Reading a nanobody interface, mutation by mutation

The starting design is a nanobody (VHH) of 116 residues, modelled against a SnoaL-like domain-containing protein from Actinomycetota. Residues are numbered sequentially along each chain, without an antibody numbering scheme.

Target sequence: MGRDAVTGWVERYEQAWRAQDVDGLDRLFAEDARYLRSPYDPEPLEGLDAIRGFWADPTPFTMTAAVIAADGPDAVVRVEVRYGGDKPQEYRDLWVLRFGPDGRAELFEEWAYWPEKTYTVAE

Starting design: QVQLQESGGGLVQAGGSLRLSCVASGRNISDWPMVWFRQAPGKERKFVAAIRDGDTSYAESVKGRFTISRDNAKNTVHLQMNSLKPEDTAVYYCHSYLDWFSPFYWGKGTQVTVSS

In silico complex, binder last:
């Protein structure tokens, strides 16, 4: 996937998210896609049904995104998200992506950080 | 442990109405998204509606006919289904995740059958 194709995919992702087009996620994710909520996700989402269940959230948001790497089927997108709900939240994210031959994501892995995120403290 | 239990399904004629309920136990659901999905036999599970706080969203196929609502005092989410059609026939599932790292929670489902 070239950078323009990855940018287009990201734009379609944002449009689907803003519209809450949960059923339409089969145009973004492969049937057997894996979605990791973090690099240490104890329960990775396997397949479209699992992804759809997590993905449904009508909370209003704003988003910026930039493709920072694209190499064959692999890409990295830098993302910033702000939620406008009762308690505004923000996070910065790296989306680590692998695309299949039809341009749908087979792997979506988040590396998210937010202002109050702590690391494990070794004891 | 968090558990979700659906109820209110049944057999109804086209044009009729049903009200589904999903009761959560183990945690307060007021701050987290609650979602209804449905699955017809041999079909993939489809999004129906979601609610978080005062914000709601609906699948296009149910807009104007279905209403999702929440009763925080009873830790319950409802789906009011009006003007039912045969294509609404499915098992309806309640779903949530209660924080970023929690397990996903699904109810066992309640059958809705709409006869023509």
């Amino acid at each position: 996937m070239g950078r323009d194709a990855v940018t287009g995919w990201v734009e379609r992702y944002e449009q689907a998210w803003r519209a809450q087009d949960v059923d339409g996620l089969d145009r973004l994710f492969a049937e057997d896609a894996r979605y990791l909520r973090s690099p240490y996700d104890p329960e990775p989402l396997e397949g479209l049904d699992a992804i759809r269940g997590f993905w449904a959230d009508p909370t209003p948001f704003t988003m910026t995104a930039a493709v920072i790497a694209a190499d064959g089927p692999d890409a990295v997108v830098r993302v910033e998200v702000r939620y406008g709900g009762d308690k505004p939240q923000e996070y910065r994210d790296l989306w680590v992506l692998r695309f299949g031959p039809d341009g749908r994501a087979e792997l979506f892995e988040e590396w998210a950080y937010w202002p109050e995120k702590t690391y494990t403290v070794a004891e | 442990q968090v558990q979700l239990q659906e109820s209110g399904g049944g057999l109804v004629q086209a044009g009729g109405s049903l009200r589904l309920s999903c009761v959560a136990s183990g945690r307060n659901i007021s701050d987290w998204p609650m979602v209804w999905f449905r699955q017809a036999p041999g079909k993939e599970r489809k999004f129906v509606a979601a609610i978080r706080d005062g914000d709601t969203s609906y699948a296009e196929s149910v807009k104007g006919r279905f209403t999702i609502s929440r009763d925080n005092a009873k830790n319950t989410v409802h789906l009011q289904m009006n003007s039912l059609k045969p294509e609404d026939t499915a098992v309806y599932y309640c779903h949530s995740y209660l924080d970023w790292f929690s397990p996903f929670y699904w109810g066992k489902g309640t059958q809705v059958t709409v006869s023509s």

The nanobody uses its framework as well as its three CDR loops. Framework F37 and F47 rest against target V22, and framework E44 forms a salt bridge with target R52. Binder P33, V35, A50 and R52 line the target loop A56–P58, while CDR3 reaches target R37, L45, G53 and F54.

All structures and effects here come from comparing predicted interfaces, and none is measured. Each candidate is compared with the template, meaning the best design up to that point.

We begin in CDR2 with A50→M, which the calculation strongly disfavors. Binder A50 sits against the ring of target P58, and with methionine there the complex cannot be placed reliably. Alanine offers only a methyl group, so a reasonable inference is that the longer side chain has no room.

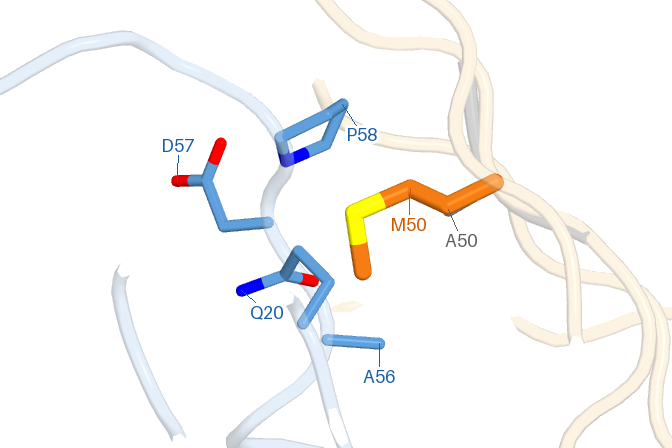
A50→M laid onto the earlier pose near target Q20, A56, D57 and P58, with the old side chain gray, the new one orange and target residues blue. Dashes in these pictures mark polar contacts in a single prediction; the description keeps to bonds found in a majority of the models.

V35→F, in CDR1, is expected to hurt badly. The valine touches target A56, a pairing of small nonpolar groups. The phenylalanine candidate yields no trustworthy pose, so crowding by the ring is plausible but cannot be inspected.

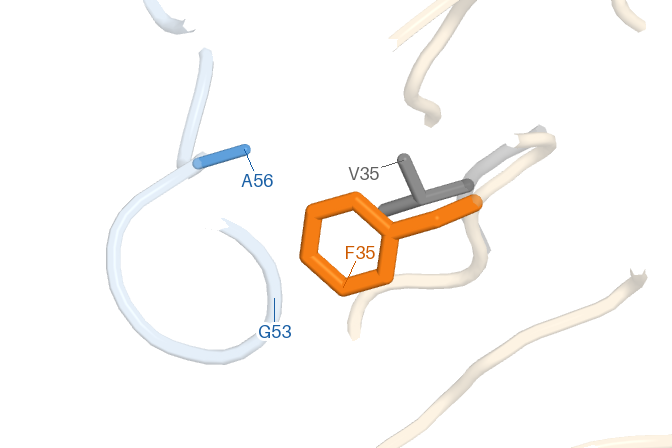
V35→F with target G53 and A56.

The pair I51→L/R52→S is expected to reduce affinity. Binder position 51 only grazes target P58 with either side chain. Binder R52 forms a salt bridge with target D57 and lies against P58; serine keeps the P58 contact and hydrogen-bonds to target T59, but gives up the bridge. Losing the charge pair is the likelier cause, although this candidate cannot separate the mutations.

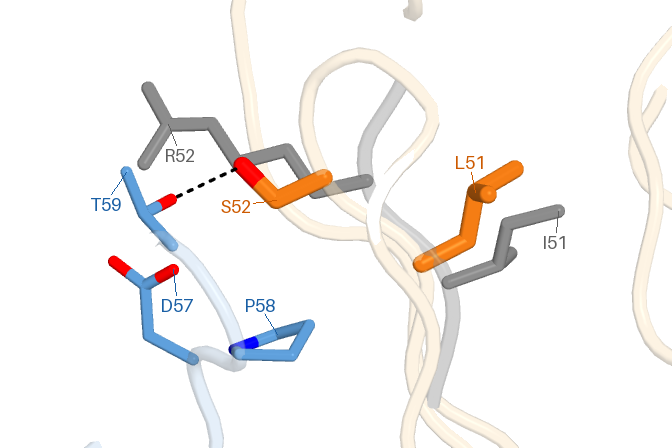
I51→L/R52→S with target D57, P58 and T59.

With A50→L, a large drop in affinity is expected. As with methionine, the alanine's contact with target P58 gives way to an uncertain pose. Leucine is a good nonpolar packer, but that presumably matters only where there is space to fill.

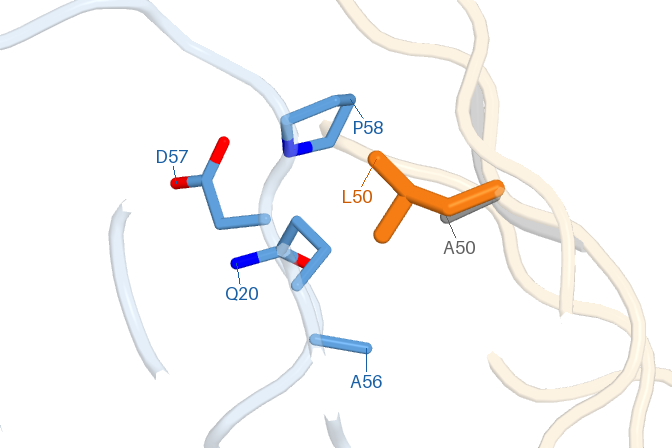
A50→L laid onto the earlier pose near target Q20, A56, D57 and P58.

Next comes G54→E/Y97→H, and the calculation favors it. Binder position 54 has no consistent target contact before or after. In CDR3, histidine lies against target F54 as tyrosine did, using a smaller ring that can donate or accept hydrogen bonds. These contacts do not explain the gain, and neither mutation can be credited alone. Both enter the template.

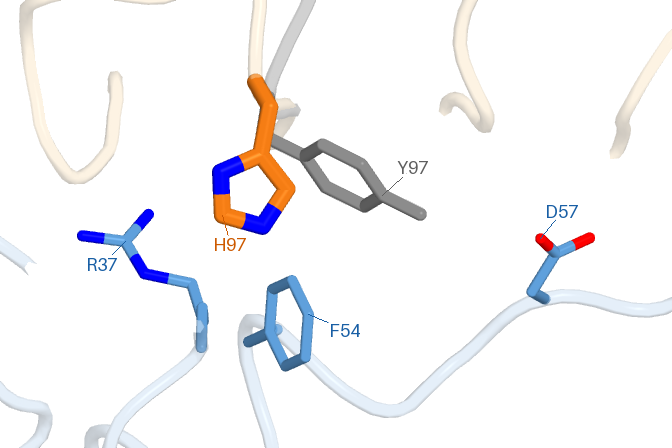
Y97→H with target R37, F54 and D57.

On this template, A50→I is expected to hurt severely. Again, no dependable pose replaces the one in which alanine meets target P58. Methionine, leucine and isoleucine differ in shape but all exceed alanine in size, which points to a steric limit.

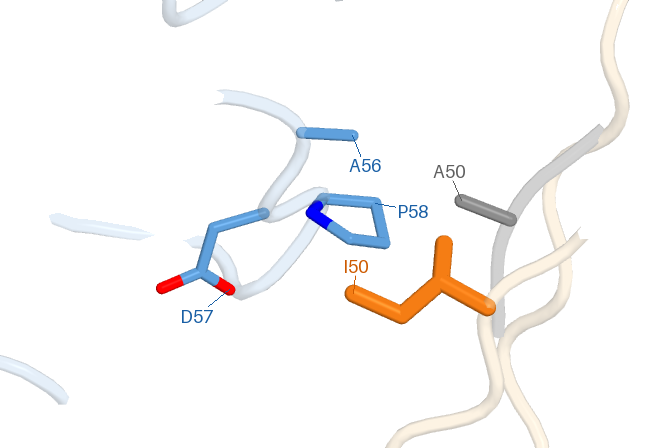
A50→I with target A56, D57 and P58.

The calculation disfavors D31→Y in CDR1. The aspartate has no stable partner on the target, and the tyrosine merely brushes target K87. Such a marginal contact does not account for the loss.

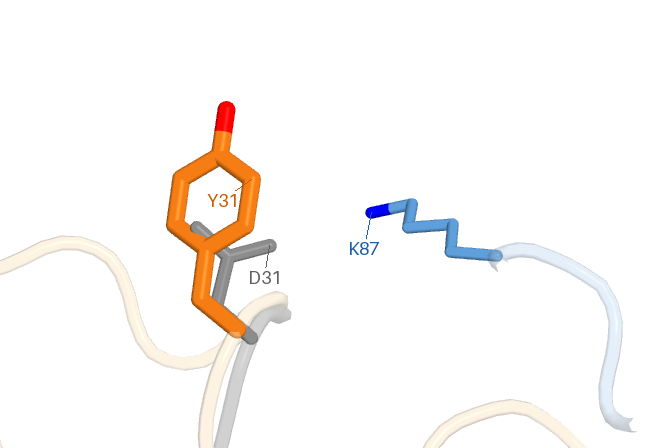
D31→Y with target K87.

F104→Y leaves the expected affinity about where it was. This CDR3 phenylalanine rests on target L45 and F54, whereas tyrosine rests on target L45 and A50. The added hydroxyl seems to be tolerated without benefit, and the template keeps phenylalanine.

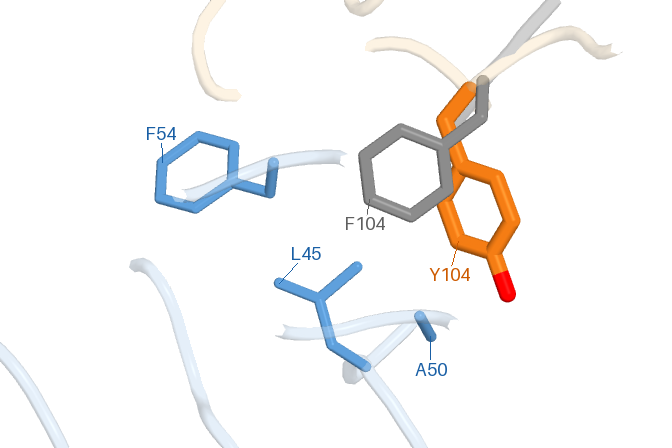
F104→Y with target L45, A50 and F54.

R52→S/S57→K is heavily disfavored by the calculation. Serine 52 again trades the salt bridge to target D57 for a hydrogen bond to target T59, and it touches target P58 and T59. Lysine 57 keeps the old serine's contact with target Q20 and adds P58. Binder D53 also comes close to target D86, an unfavorable meeting of negative charges. Any of these changes may contribute, but both candidates lacking the arginine do worse, suggesting that the hydrogen bond is a poor substitute for the bridge.

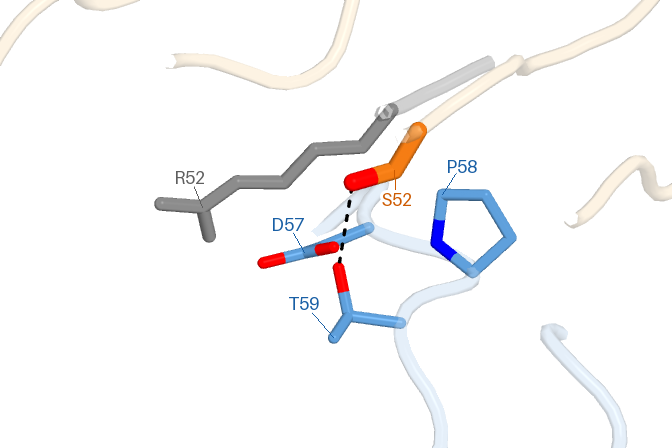
R52→S with target D57, P58 and T59.

For D55→L, the expectation is reduced affinity. Leucine covers the same target residues as aspartate, P58, T59 and P60, while binder A50 loses its contact with P58. A nonpolar group might seem well matched to prolines, but it may shift the way CDR2 sits against them.

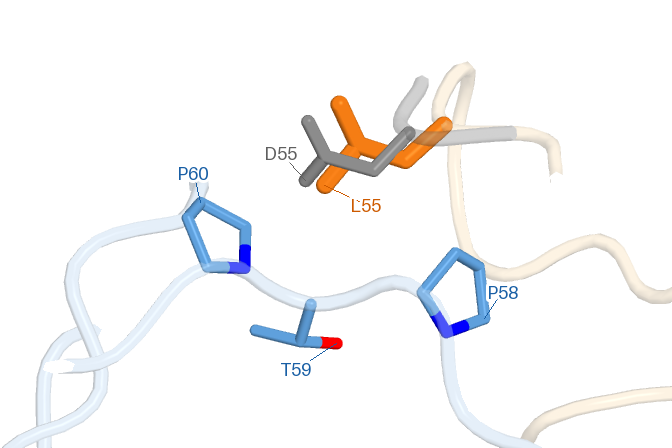
D55→L with target P58, T59 and P60.

The combination I51→L/S102→L is expected to hurt. Binder position 51 remains at the fringe of target P58. In this template, binder S102 makes only glancing contact with target R37, as does its replacement. The contacts offer no clear reason for the decline.

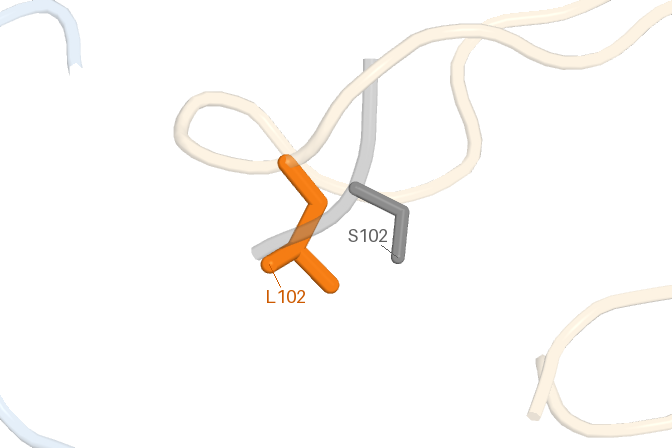
S102→L, with no target residue close enough to be drawn.

F104→L is expected to enhance affinity. The phenylalanine's contacts with target L45 and F54 become leucine contacts with target L45 and A50. Tyrosine made the same exchange without a gain, so the new partner is not a sufficient explanation. Perhaps dropping the aromatic ring lets CDR3 settle more easily. L104 is carried forward.

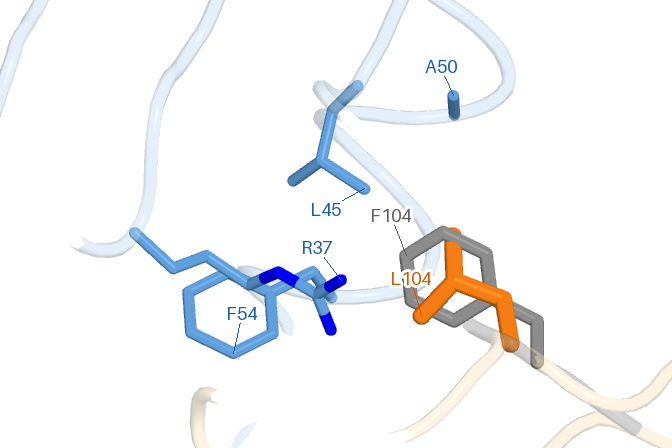
F104→L with target R37, L45, A50 and F54.

The calculation is essentially indifferent to F101→Y. In CDR3, the phenylalanine touches target V121, while the tyrosine instead meets target S38 and P42. A ring that changes partners with so little effect is probably not a firm anchor. F101 stays.

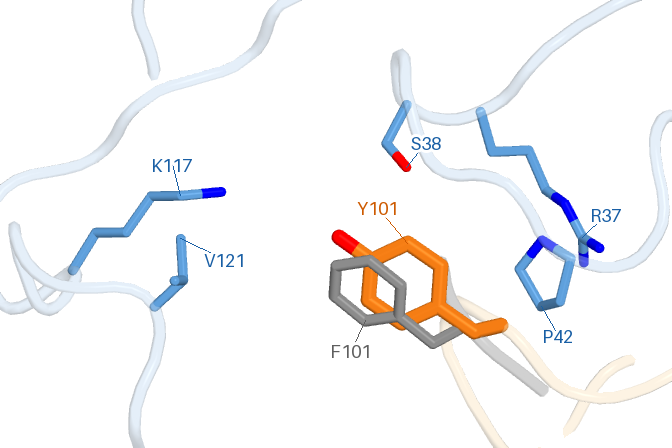
F101→Y with target R37, S38, P42, K117 and V121.

P33→V, in CDR1, is expected to help greatly. Valine lies against target D57 just as proline did, and the differences appear elsewhere. Binder H97 gains hydrogen bonds to the backbone of target G53 and A56, and binder W100 gains contact with target Y91, although L104 leaves target A50. Proline restricts the backbone and lacks an amide hydrogen, so replacing it may let the neighboring CDR3 seat better. A mutation can thus act beyond its own contacts. V33 joins the template.

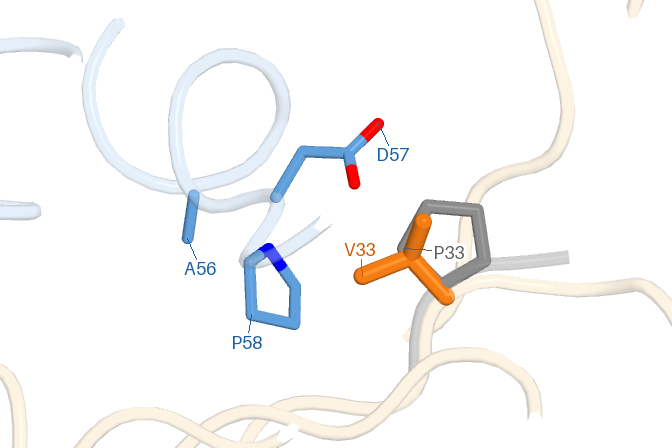
P33→V with target A56, D57 and P58.

Taken alone, I51→L makes no appreciable difference to the calculation, and I51 is retained. Both isomers only skim target P58. This suggests that R52→S and S102→L drove the losses in the earlier pairs containing I51→L, with the caution that those candidates had different templates.

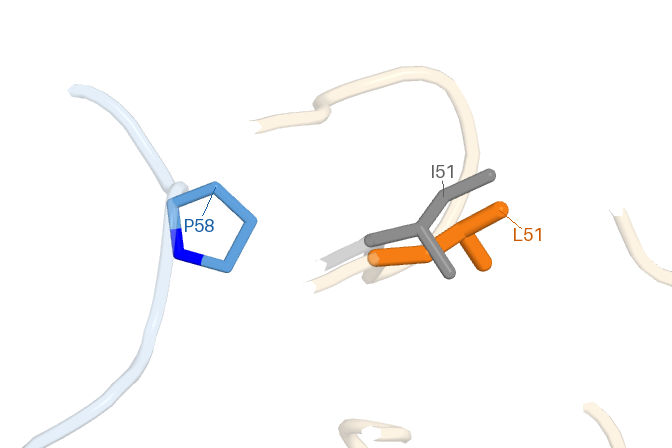
I51→L with target P58.

L104→G is expected neither to help nor to hurt. Leucine now rests on target L45 and F54, and glycine makes no lasting contact. Binder H97 loses its hydrogen bonds to the backbone of target G53, F54 and A56 but gains one to target R37, to which binder W100 also makes a backbone hydrogen bond. CDR3 seems to have another, comparable arrangement available. The template keeps leucine.

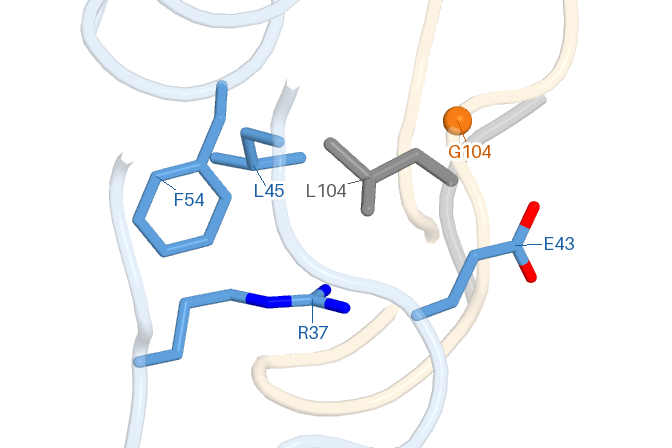
L104→G with target R37, E43, L45 and F54.

The calculation disfavors D55→Y/S57→L. Tyrosine 55 retains the aspartate's contacts with target P58 and P60 but loses T59. Leucine 57 keeps target Q20 and adds P58. The blame cannot be divided, but together with D55→L the result suggests that this edge of CDR2 suits its small polar residues better than bulkier, more hydrophobic ones.

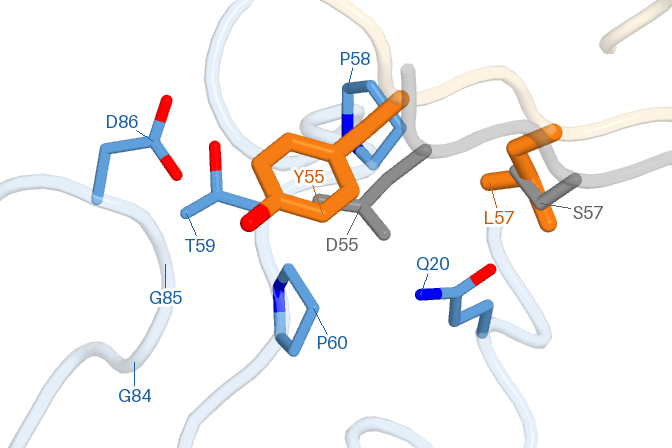
D55→Y/S57→L with target Q20, P58, T59, P60 and D86.

With L104→S, expected affinity is roughly unchanged, so leucine remains. Its packing against target L45 and F54 is replaced by faint serine contacts with target R37 and F54, and binder F101 loses touch with target K117. Since glycine is also tolerated, nonpolar packing by residue 104 appears dispensable in this template.

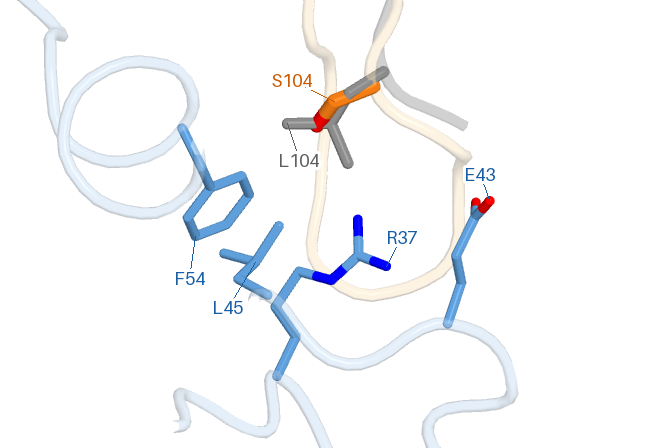
L104→S with target R37, E43, L45 and F54.

The best design overall carries P33→V/G54→E/Y97→H/F104→L. The calculation favors it by a wide margin over the start, and its interface is predicted with confidence.

Final design: QVQLQESGGGLVQAGGSLRLSCVASGRNISDWVMVWFRQAPGKERKFVAAIRDEDTSYAESVKGRFTISRDNAKNTVHLQMNSLKPEDTAVYYCHSHLDWFSPLYWGKGTQVTVSS

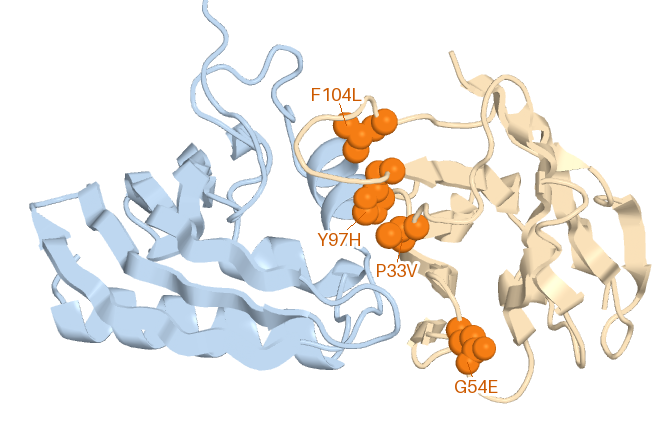
The whole final complex, with the target pale blue, the binder pale orange and the side chains that differ from the start as orange spheres.

What does this target want from a binder? Along target A56–P60, the predictions favor compact nonpolar side chains: valine rather than proline at binder position 33, valine at 35 and alanine at 50. They also favor arginine at binder position 52, paired with target D57, and the small polar D55 and S57, though position 57 was changed only alongside other mutations.

In CDR3, the favored design has H97, introduced together with E54, lying on target F54 and hydrogen-bonding to the nearby target backbone. Binder W100 sits among target R37, F54, Y91, E110 and W114 and hydrogen-bonds to E110. Binder F37 and F47 cover target V22, E44 pairs with target R52, and H95 hydrogen-bonds to the backbone of target G53. Like W100, these residues were never varied, so their importance is inferred from the model alone. Position 104 favors leucine over phenylalanine but, in the best design, also accepts glycine or serine, and conservative swaps at 51 and 101 are neutral.

Above all, the predictions argue against added bulk at binder positions 35 and 50 and against giving up the salt bridge to target D57. They also discourage large hydrophobic residues at binder positions 31 and 55, and probably leucine at 102.